Interviewer: The target is the phosphocarrier protein HPr from Spirochaetota.

Target sequence: MKIELTVINKSGLHAKPASLIVETASRFKNTKINIIKNSSTINAKSILGILSLEANQGTSLVFEANGREENEALQALKNLFDLHFGELPGGKP

Starting minibinder: MRRRRRRRRLIRRILRKASGFPDDFKKIVLKILKAAESGGPSSEEKIDELFEKLNEKYSPVQLELVAELVEVAKEED

This is the structural model for those sequences.
Amino acid sequence: MKIELTVINKSGLHAKPASLIVETASRFKNTKINIIKNSSTINAKSILGILSLEANQGTSLVFEANGREENEALQALKNLFDLHFGELPGGKP
Amino acid sequence: MRRRRRRRRLIRRILRKASGFPDDFKKIVLKILKAAESGGPSSEEKIDELFEKLNEKYSPVQLELVAELVEVAKEED
């Protein structure tokens, strides 16, 4: 199962967004979760993998989840992106 | 050369922030730093394993601090 999510954060997927993605993906122990950028595929549960994507603002990523919890995993990751990892431009906490 | 001096200063700042937390957290942070400076596939597996242990026990603030450390320690350009 796949979903496309776009990086809206000005600084891209740096330390804070990367740590939140790993934290969220790691909750789903019975589901394999990958991030696809162009031709590169990395494990969404790998902090180094996510940082290596160098996904800047405006980058579209495909999240692929396969497993028992695949729908729940993609929904949780979508929610995280919708909240902009808590880094909204308006200065919200 | 100048990038290495700035990276060391940033790493020291991160480690100073980490020293305000319990010793077991500090030990994991130092293991991650050592692994990040070594590089290679086995070091990457070690970092991911250690980060998973942090994720089970520590706060989002602590996880963010370690992610920042990994990002700075792996910086080449």

Designer: Nothing here is measured in a lab; the structures and the effect of every mutation are computed.

Interviewer: The first candidate combines A67L, E68D and K74P in the binder's fourth helix. Ala67 rests against the target's Ala15 and Ile47, Glu68 grazes its Ala15, and Lys74 lies on its Leu48. What happens?

Designer: The calculation strongly disfavors it and finds no reliable binding arrangement. Leucine may crowd the space around position 67, and proline tends to break helices, but the effects can't be separated. The starting design stays the current lead.

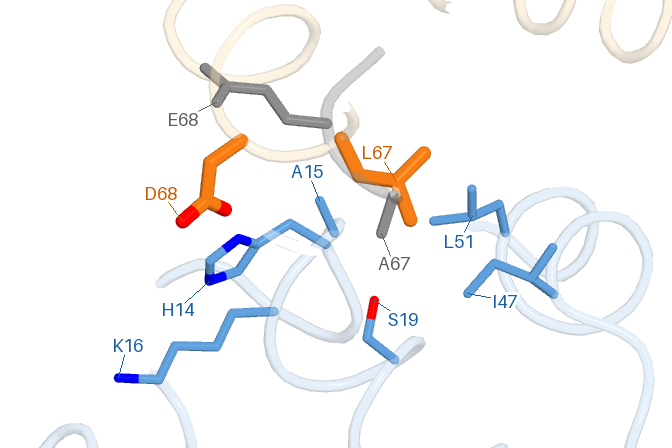
A67L and E68D near the target's His14, Ala15, Lys16 and Ile47, with old side chains gray, new ones orange and target residues blue. These views use one predicted model apiece and draw its polar contacts as dashes; some don't hold up in repeat predictions, and the text doesn't count them.

Interviewer: What about E52W, N55K and A67F? The binder's Glu52 has no consistent partner, Asn55 meets the target's Glu23, and Ala67 sits against the target's Ala15 and Ile47.

Designer: This is also heavily disfavored, with no trustworthy placement. Lysine might have paired with Glu23, but any benefit is hidden. Both candidates enlarge Ala67, which suggests limited room there without proving it.

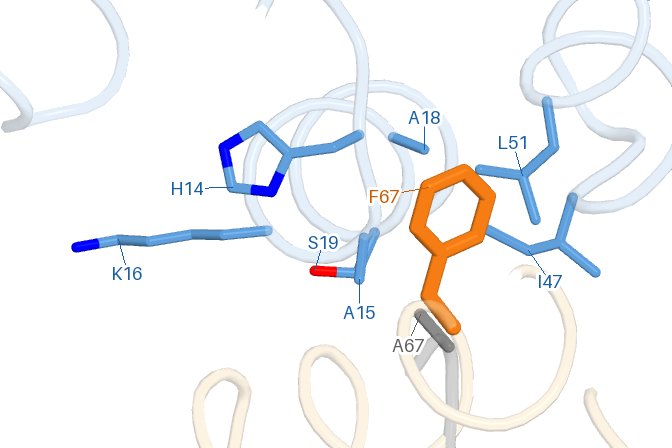
A67F overlaid on the earlier design's pose, near the target's Ala15, Ser19 and Ile47.

Interviewer: Next come D48Y, N55Y and E71Q. Asp48 hydrogen-bonds to the target's Ser46 and Ile47 backbone, and Asn55 touches its Glu23. Glu71 lies against its His14 and Leu51 and hydrogen-bonds to its Ala15 backbone.

Designer: The calculation goes sharply against them, and the complex becomes uncertain. Tyrosine probably can't reproduce the close hydrogen bonds of a short aspartate, though the other mutations may contribute.

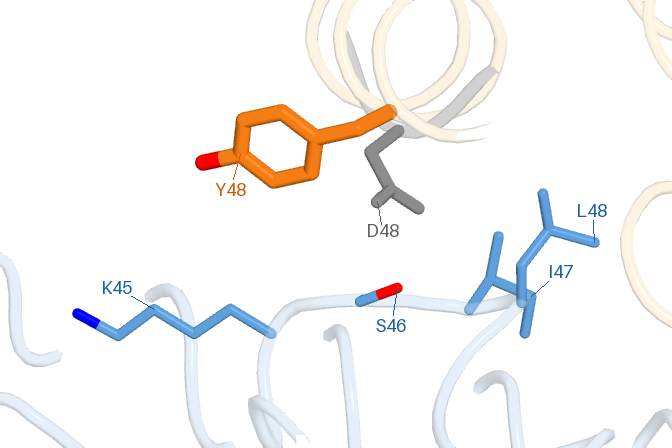
D48Y superposed on the earlier pose, beside the target's Ser46, Ile47 and Leu48.

Interviewer: And I47F alone? The binder's Ile47, in its third helix, presses on the target's Leu48.

Designer: It is disfavored by a wide margin, leaving no dependable binding mode. Both side chains are hydrophobic, so I infer that the larger, flat ring is the wrong shape for this spot.

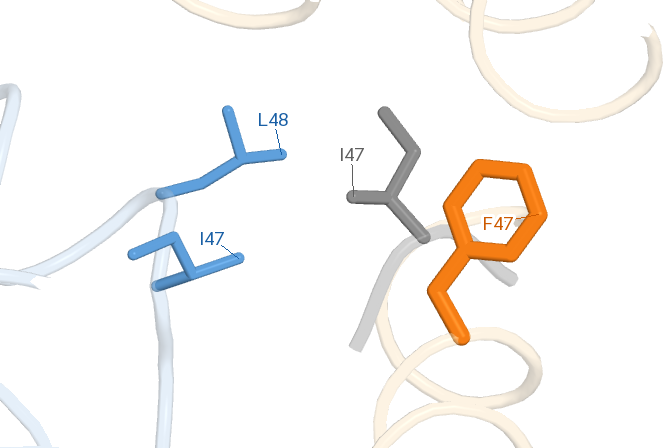
The binder's I47F laid onto the earlier pose, with the target's Ile47 and Leu48.

Interviewer: How do F51P and N55H fare? Phe51 covers the target's Ser19, Val22 and Ile47, while Asn55 sits against its Glu23.

Designer: They are strongly disfavored, and the binder has no convincing position. Proline removes a broad packing surface and probably distorts the third helix. Histidine's own effect is unknown.

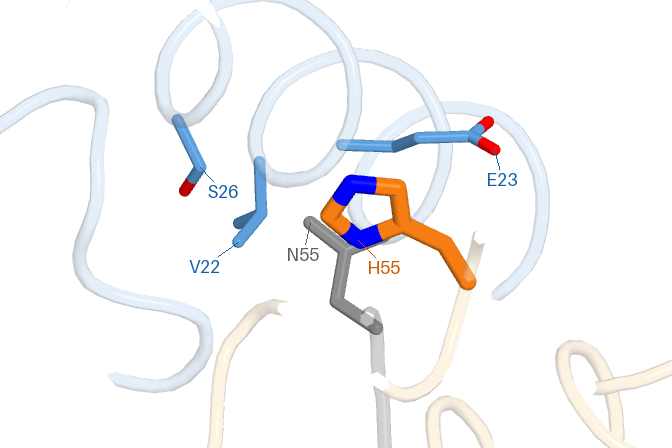
N55H on the earlier pose, near the target's Val22, Glu23 and Ser26.

Interviewer: Suppose the only mutation is F51Q, replacing that same ring over the target's Ser19, Val22 and Ile47.

Designer: The calculation heavily disfavors that too, with no reliable complex. Glutamine is comfortable in helices, so the likely problem is a flexible polar group covering those hydrophobic residues poorly.

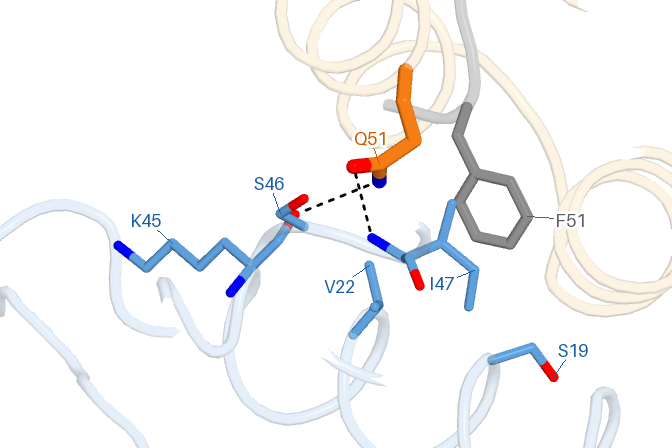
F51Q beside the target's Ser19, Val22 and Ile47.

Interviewer: Take E44D with D48N. The binder's Glu44 leans on the target's Leu48, and Asp48 hydrogen-bonds to the target's Ser46 and Ile47 backbone.

Designer: The calculation is essentially indifferent, so neither is kept. Asp44 still touches Leu48. Asn48 keeps the Ser46 bond, rests on Leu48, and bonds to its backbone instead of Ile47's. A compact hydrogen-bonding group seems to matter more at 48 than the charge.

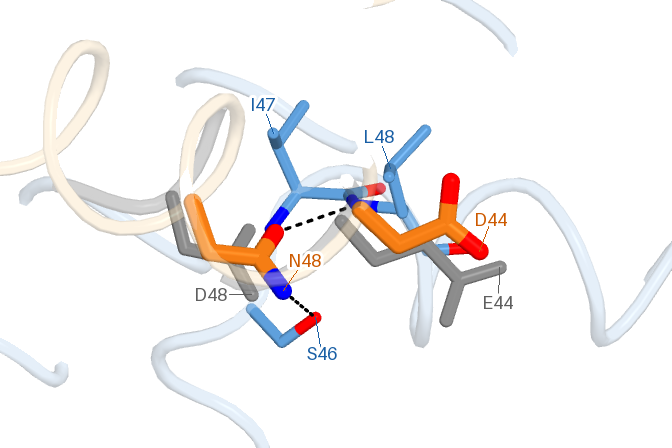
D48N and E44D with the target's Ser46, Ile47 and Leu48.

Interviewer: What of E52D, E68F and K74F? Glu52 has no steady contact, Glu68 only brushes the target's Ala15, and Lys74 lies along its Leu48.

Designer: The set is strongly disfavored, and no credible arrangement emerges. Two new rings may crowd the fourth helix's face, but the contacts don't identify a culprit.

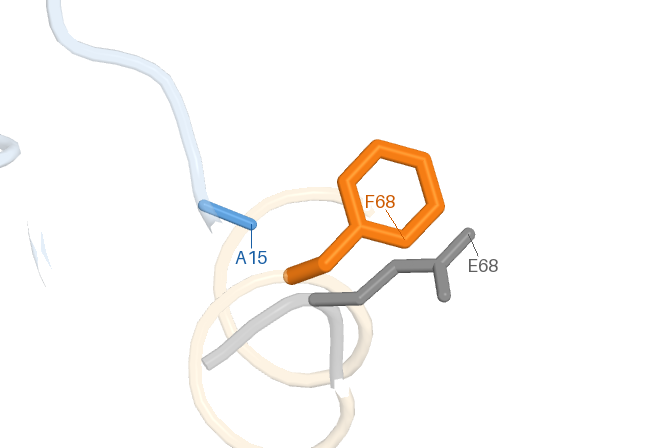
E68F placed on the earlier pose, next to the target's Ala15.

Interviewer: Then I47L, F51W and E68Y? The binder's Ile47 touches the target's Leu48, Phe51 spans the target's Ser19, Val22 and Ile47, and Glu68 skims its Ala15.

Designer: Again the calculation heavily disfavors the candidate and can't place it with confidence. Tryptophan may be too large despite being aromatic, although either companion mutation could be responsible.

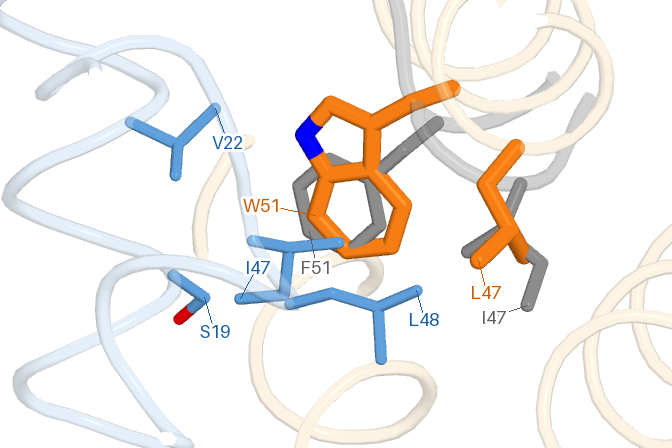
F51W and I47L overlaid on the earlier pose, with the target's Ser19, Val22, Ile47 and Leu48.

Interviewer: How about N55V by itself, where asparagine meets the target's Glu23?

Designer: It is strongly favored by the calculation and becomes the current lead. Val55 touches the same Glu23, so the contacts alone don't explain the gain. Perhaps a compact nonpolar group suits the hydrocarbon part of glutamate and is easier to shield from water than an amide.

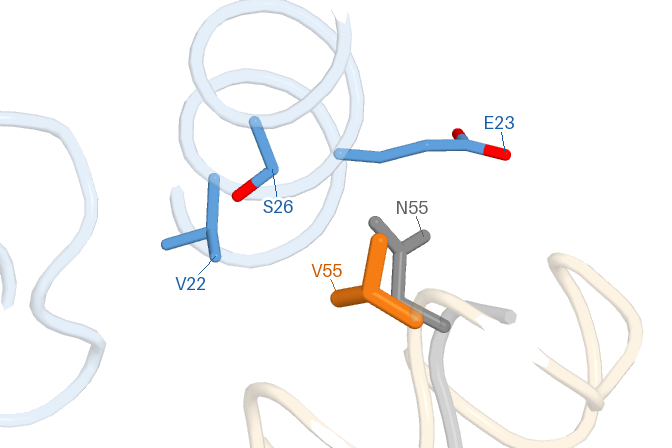
N55V near the target's Val22, Glu23 and Ser26.

Interviewer: On that lead, consider E44N and F51Y. Glu44 contacts the target's Leu48, and Phe51 lies over its Ser19, Val22 and Ile47.

Designer: The calculation favors the pair, and both are carried forward. Asn44 stays on Leu48, while Tyr51 holds Val22 and Ile47 but no longer packs against Ser19. Keeping a six-membered ring probably preserves the fit. No new contact accounts for the improvement, and neither mutation can take sole credit.

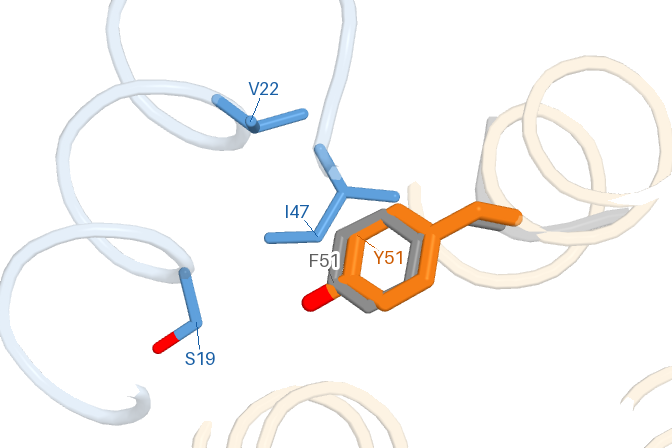
F51Y against the target's Ser19, Val22 and Ile47.

Interviewer: Now R2S, S43N and K74M. The binder's Arg2, in a loop, and Ser43, in the third helix, lack steady target contacts. Lys74 rests on the target's Leu48.

Designer: This candidate is favored, and all three join the current lead. Ser2 and Asn43 make no lasting contact either, and Met74 stays on Leu48. Methionine offers lysine's flexibility without the charge, plausibly a better match for leucine, but its contribution isn't isolated.

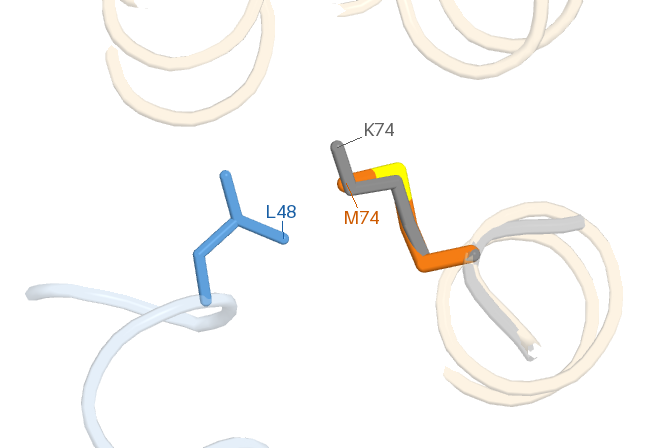
K74M beside the target's Leu48.

Interviewer: What does E64I do? Glu64, in the fourth helix, lies against the target's Lys16.

Designer: It is about neutral in the calculation and isn't adopted. Ile64 also rests on Lys16, and the binder's Glu68 now packs against the target's Ala15. Opposite charges apparently aren't essential here, perhaps because lysine's hydrocarbon stem can support either side chain.

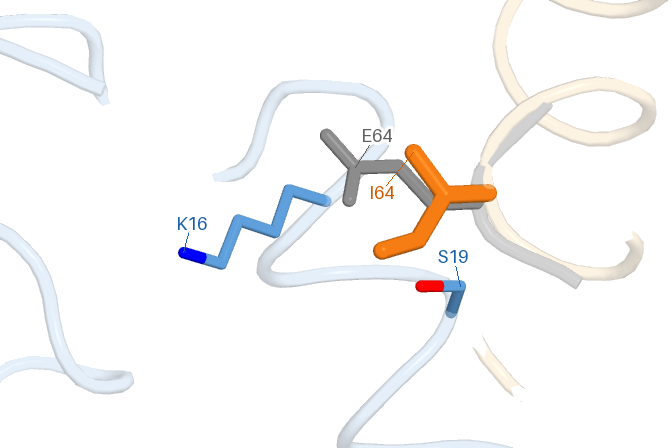
E64I near the target's Lys16 and Ser19.

Interviewer: And V55A with E56F? In the current lead, Val55 only lightly touches the target's Val22, Glu23 and Ser26, and Glu56 forms a salt bridge with its Lys29.

Designer: The calculation disfavors them, so the lead stands. Ala55 just grazes Glu23 and Ser26, losing Val22. Phe56 lies against Ser26 and Lys29 but can't form the salt bridge. Either the lost charge pair or the smaller side chain at 55 could explain the decline.

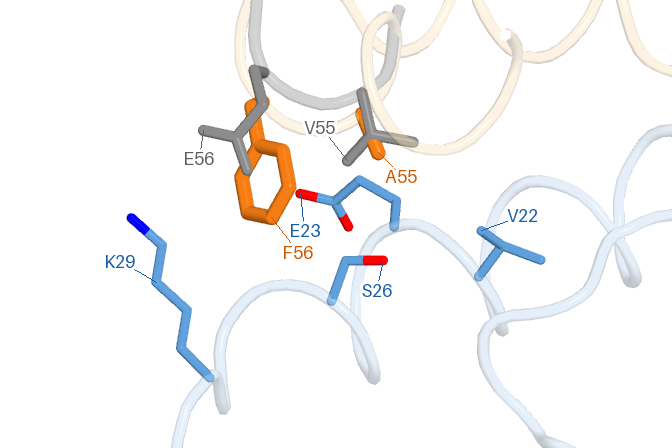
V55A and E56F with the target's Val22, Glu23, Ser26 and Lys29.

Interviewer: What about D48M and Y51K? Asp48 now hydrogen-bonds to the target's Ser46 and to the backbone of its Ile47 and Leu48. Tyr51 covers its Val22 and Ile47.

Designer: They are severely disfavored, with no reliable complex. Methionine can't replace those hydrogen bonds, and lysine brings a charge to a hydrophobic patch. Either could be enough.

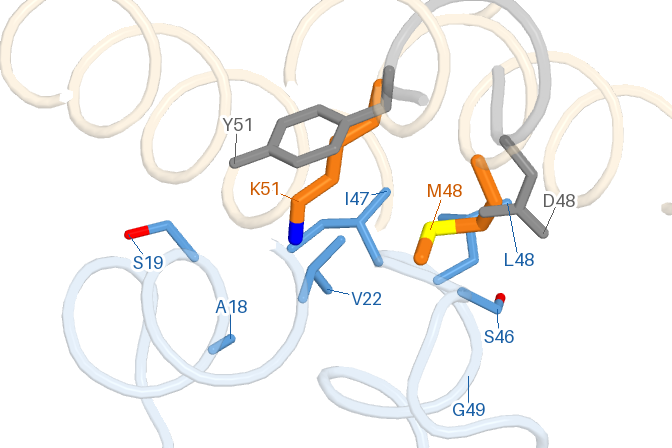
D48M and Y51K superposed on the earlier pose, near the target's Val22, Ser46, Ile47 and Leu48.

Interviewer: How do E52K and V55Y come out? Glu52 has no regular partner, and Val55 brushes the target's Val22, Glu23 and Ser26.

Designer: The calculation strongly disfavors them. Lys52 grazes the target's Lys45, bringing like charges close. Tyr55 rests on the target's Ser26 and hydrogen-bonds to its backbone, but leaves Val22 and Glu23. Repulsion or excess bulk may outweigh the new bond.

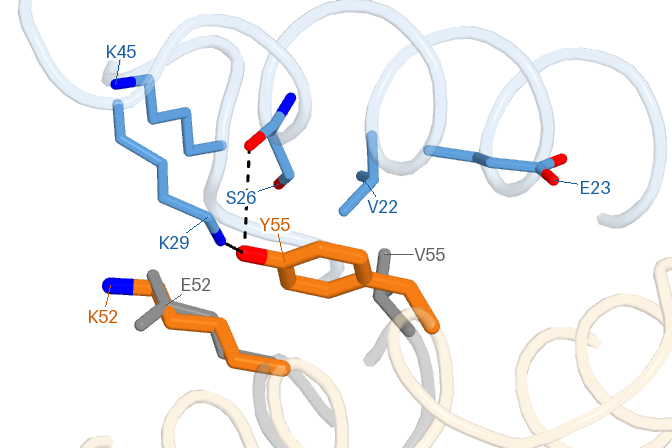
V55Y and E52K near the target's Val22, Glu23, Ser26 and Lys45.

Interviewer: Which design is best overall?

Designer: The one carrying R2S, S43N, E44N, F51Y, N55V and K74M. The calculation strongly favors it over the start and predicts its interface with confidence.

Final sequence: MSRRRRRRRLIRRILRKASGFPDDFKKIVLKILKAAESGGPSNNEKIDELYEKLVEKYSPVQLELVAELVEVAMEED

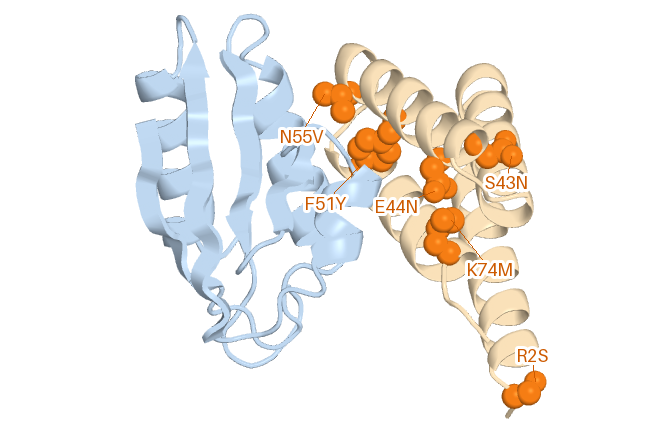
The final complex, with the target pale blue, the binder pale orange and side chains that differ from the start as orange spheres.

Interviewer: So what does this target want from a binder?

Designer: The predictions favor two helices covering its hydrophobic Val22, Ile47, Leu48 and Leu51. On the binder, that means phenylalanine or tyrosine at 51, a small Ala67, and Ile47, Val70 and Met74 around the target's Leu48, with Asn44 alongside. Position 48 suits aspartate or asparagine, hydrogen-bonding to the target's Ser46 and nearby backbone.

Valine at 55 gives the clearest single gain. The favored design also keeps Glu56 paired with the target's Lys29, Leu63 on its Glu23, and Glu71 against its His14 and Leu51. Position 64 accepts glutamate or isoleucine.

The calculation argues most directly against phenylalanine at 47 and glutamine at 51. On evidence from combined mutations only, it also discourages prolines in these helices, lysine or tryptophan at 51, and bulky replacements at 48, 55, 67 and 68.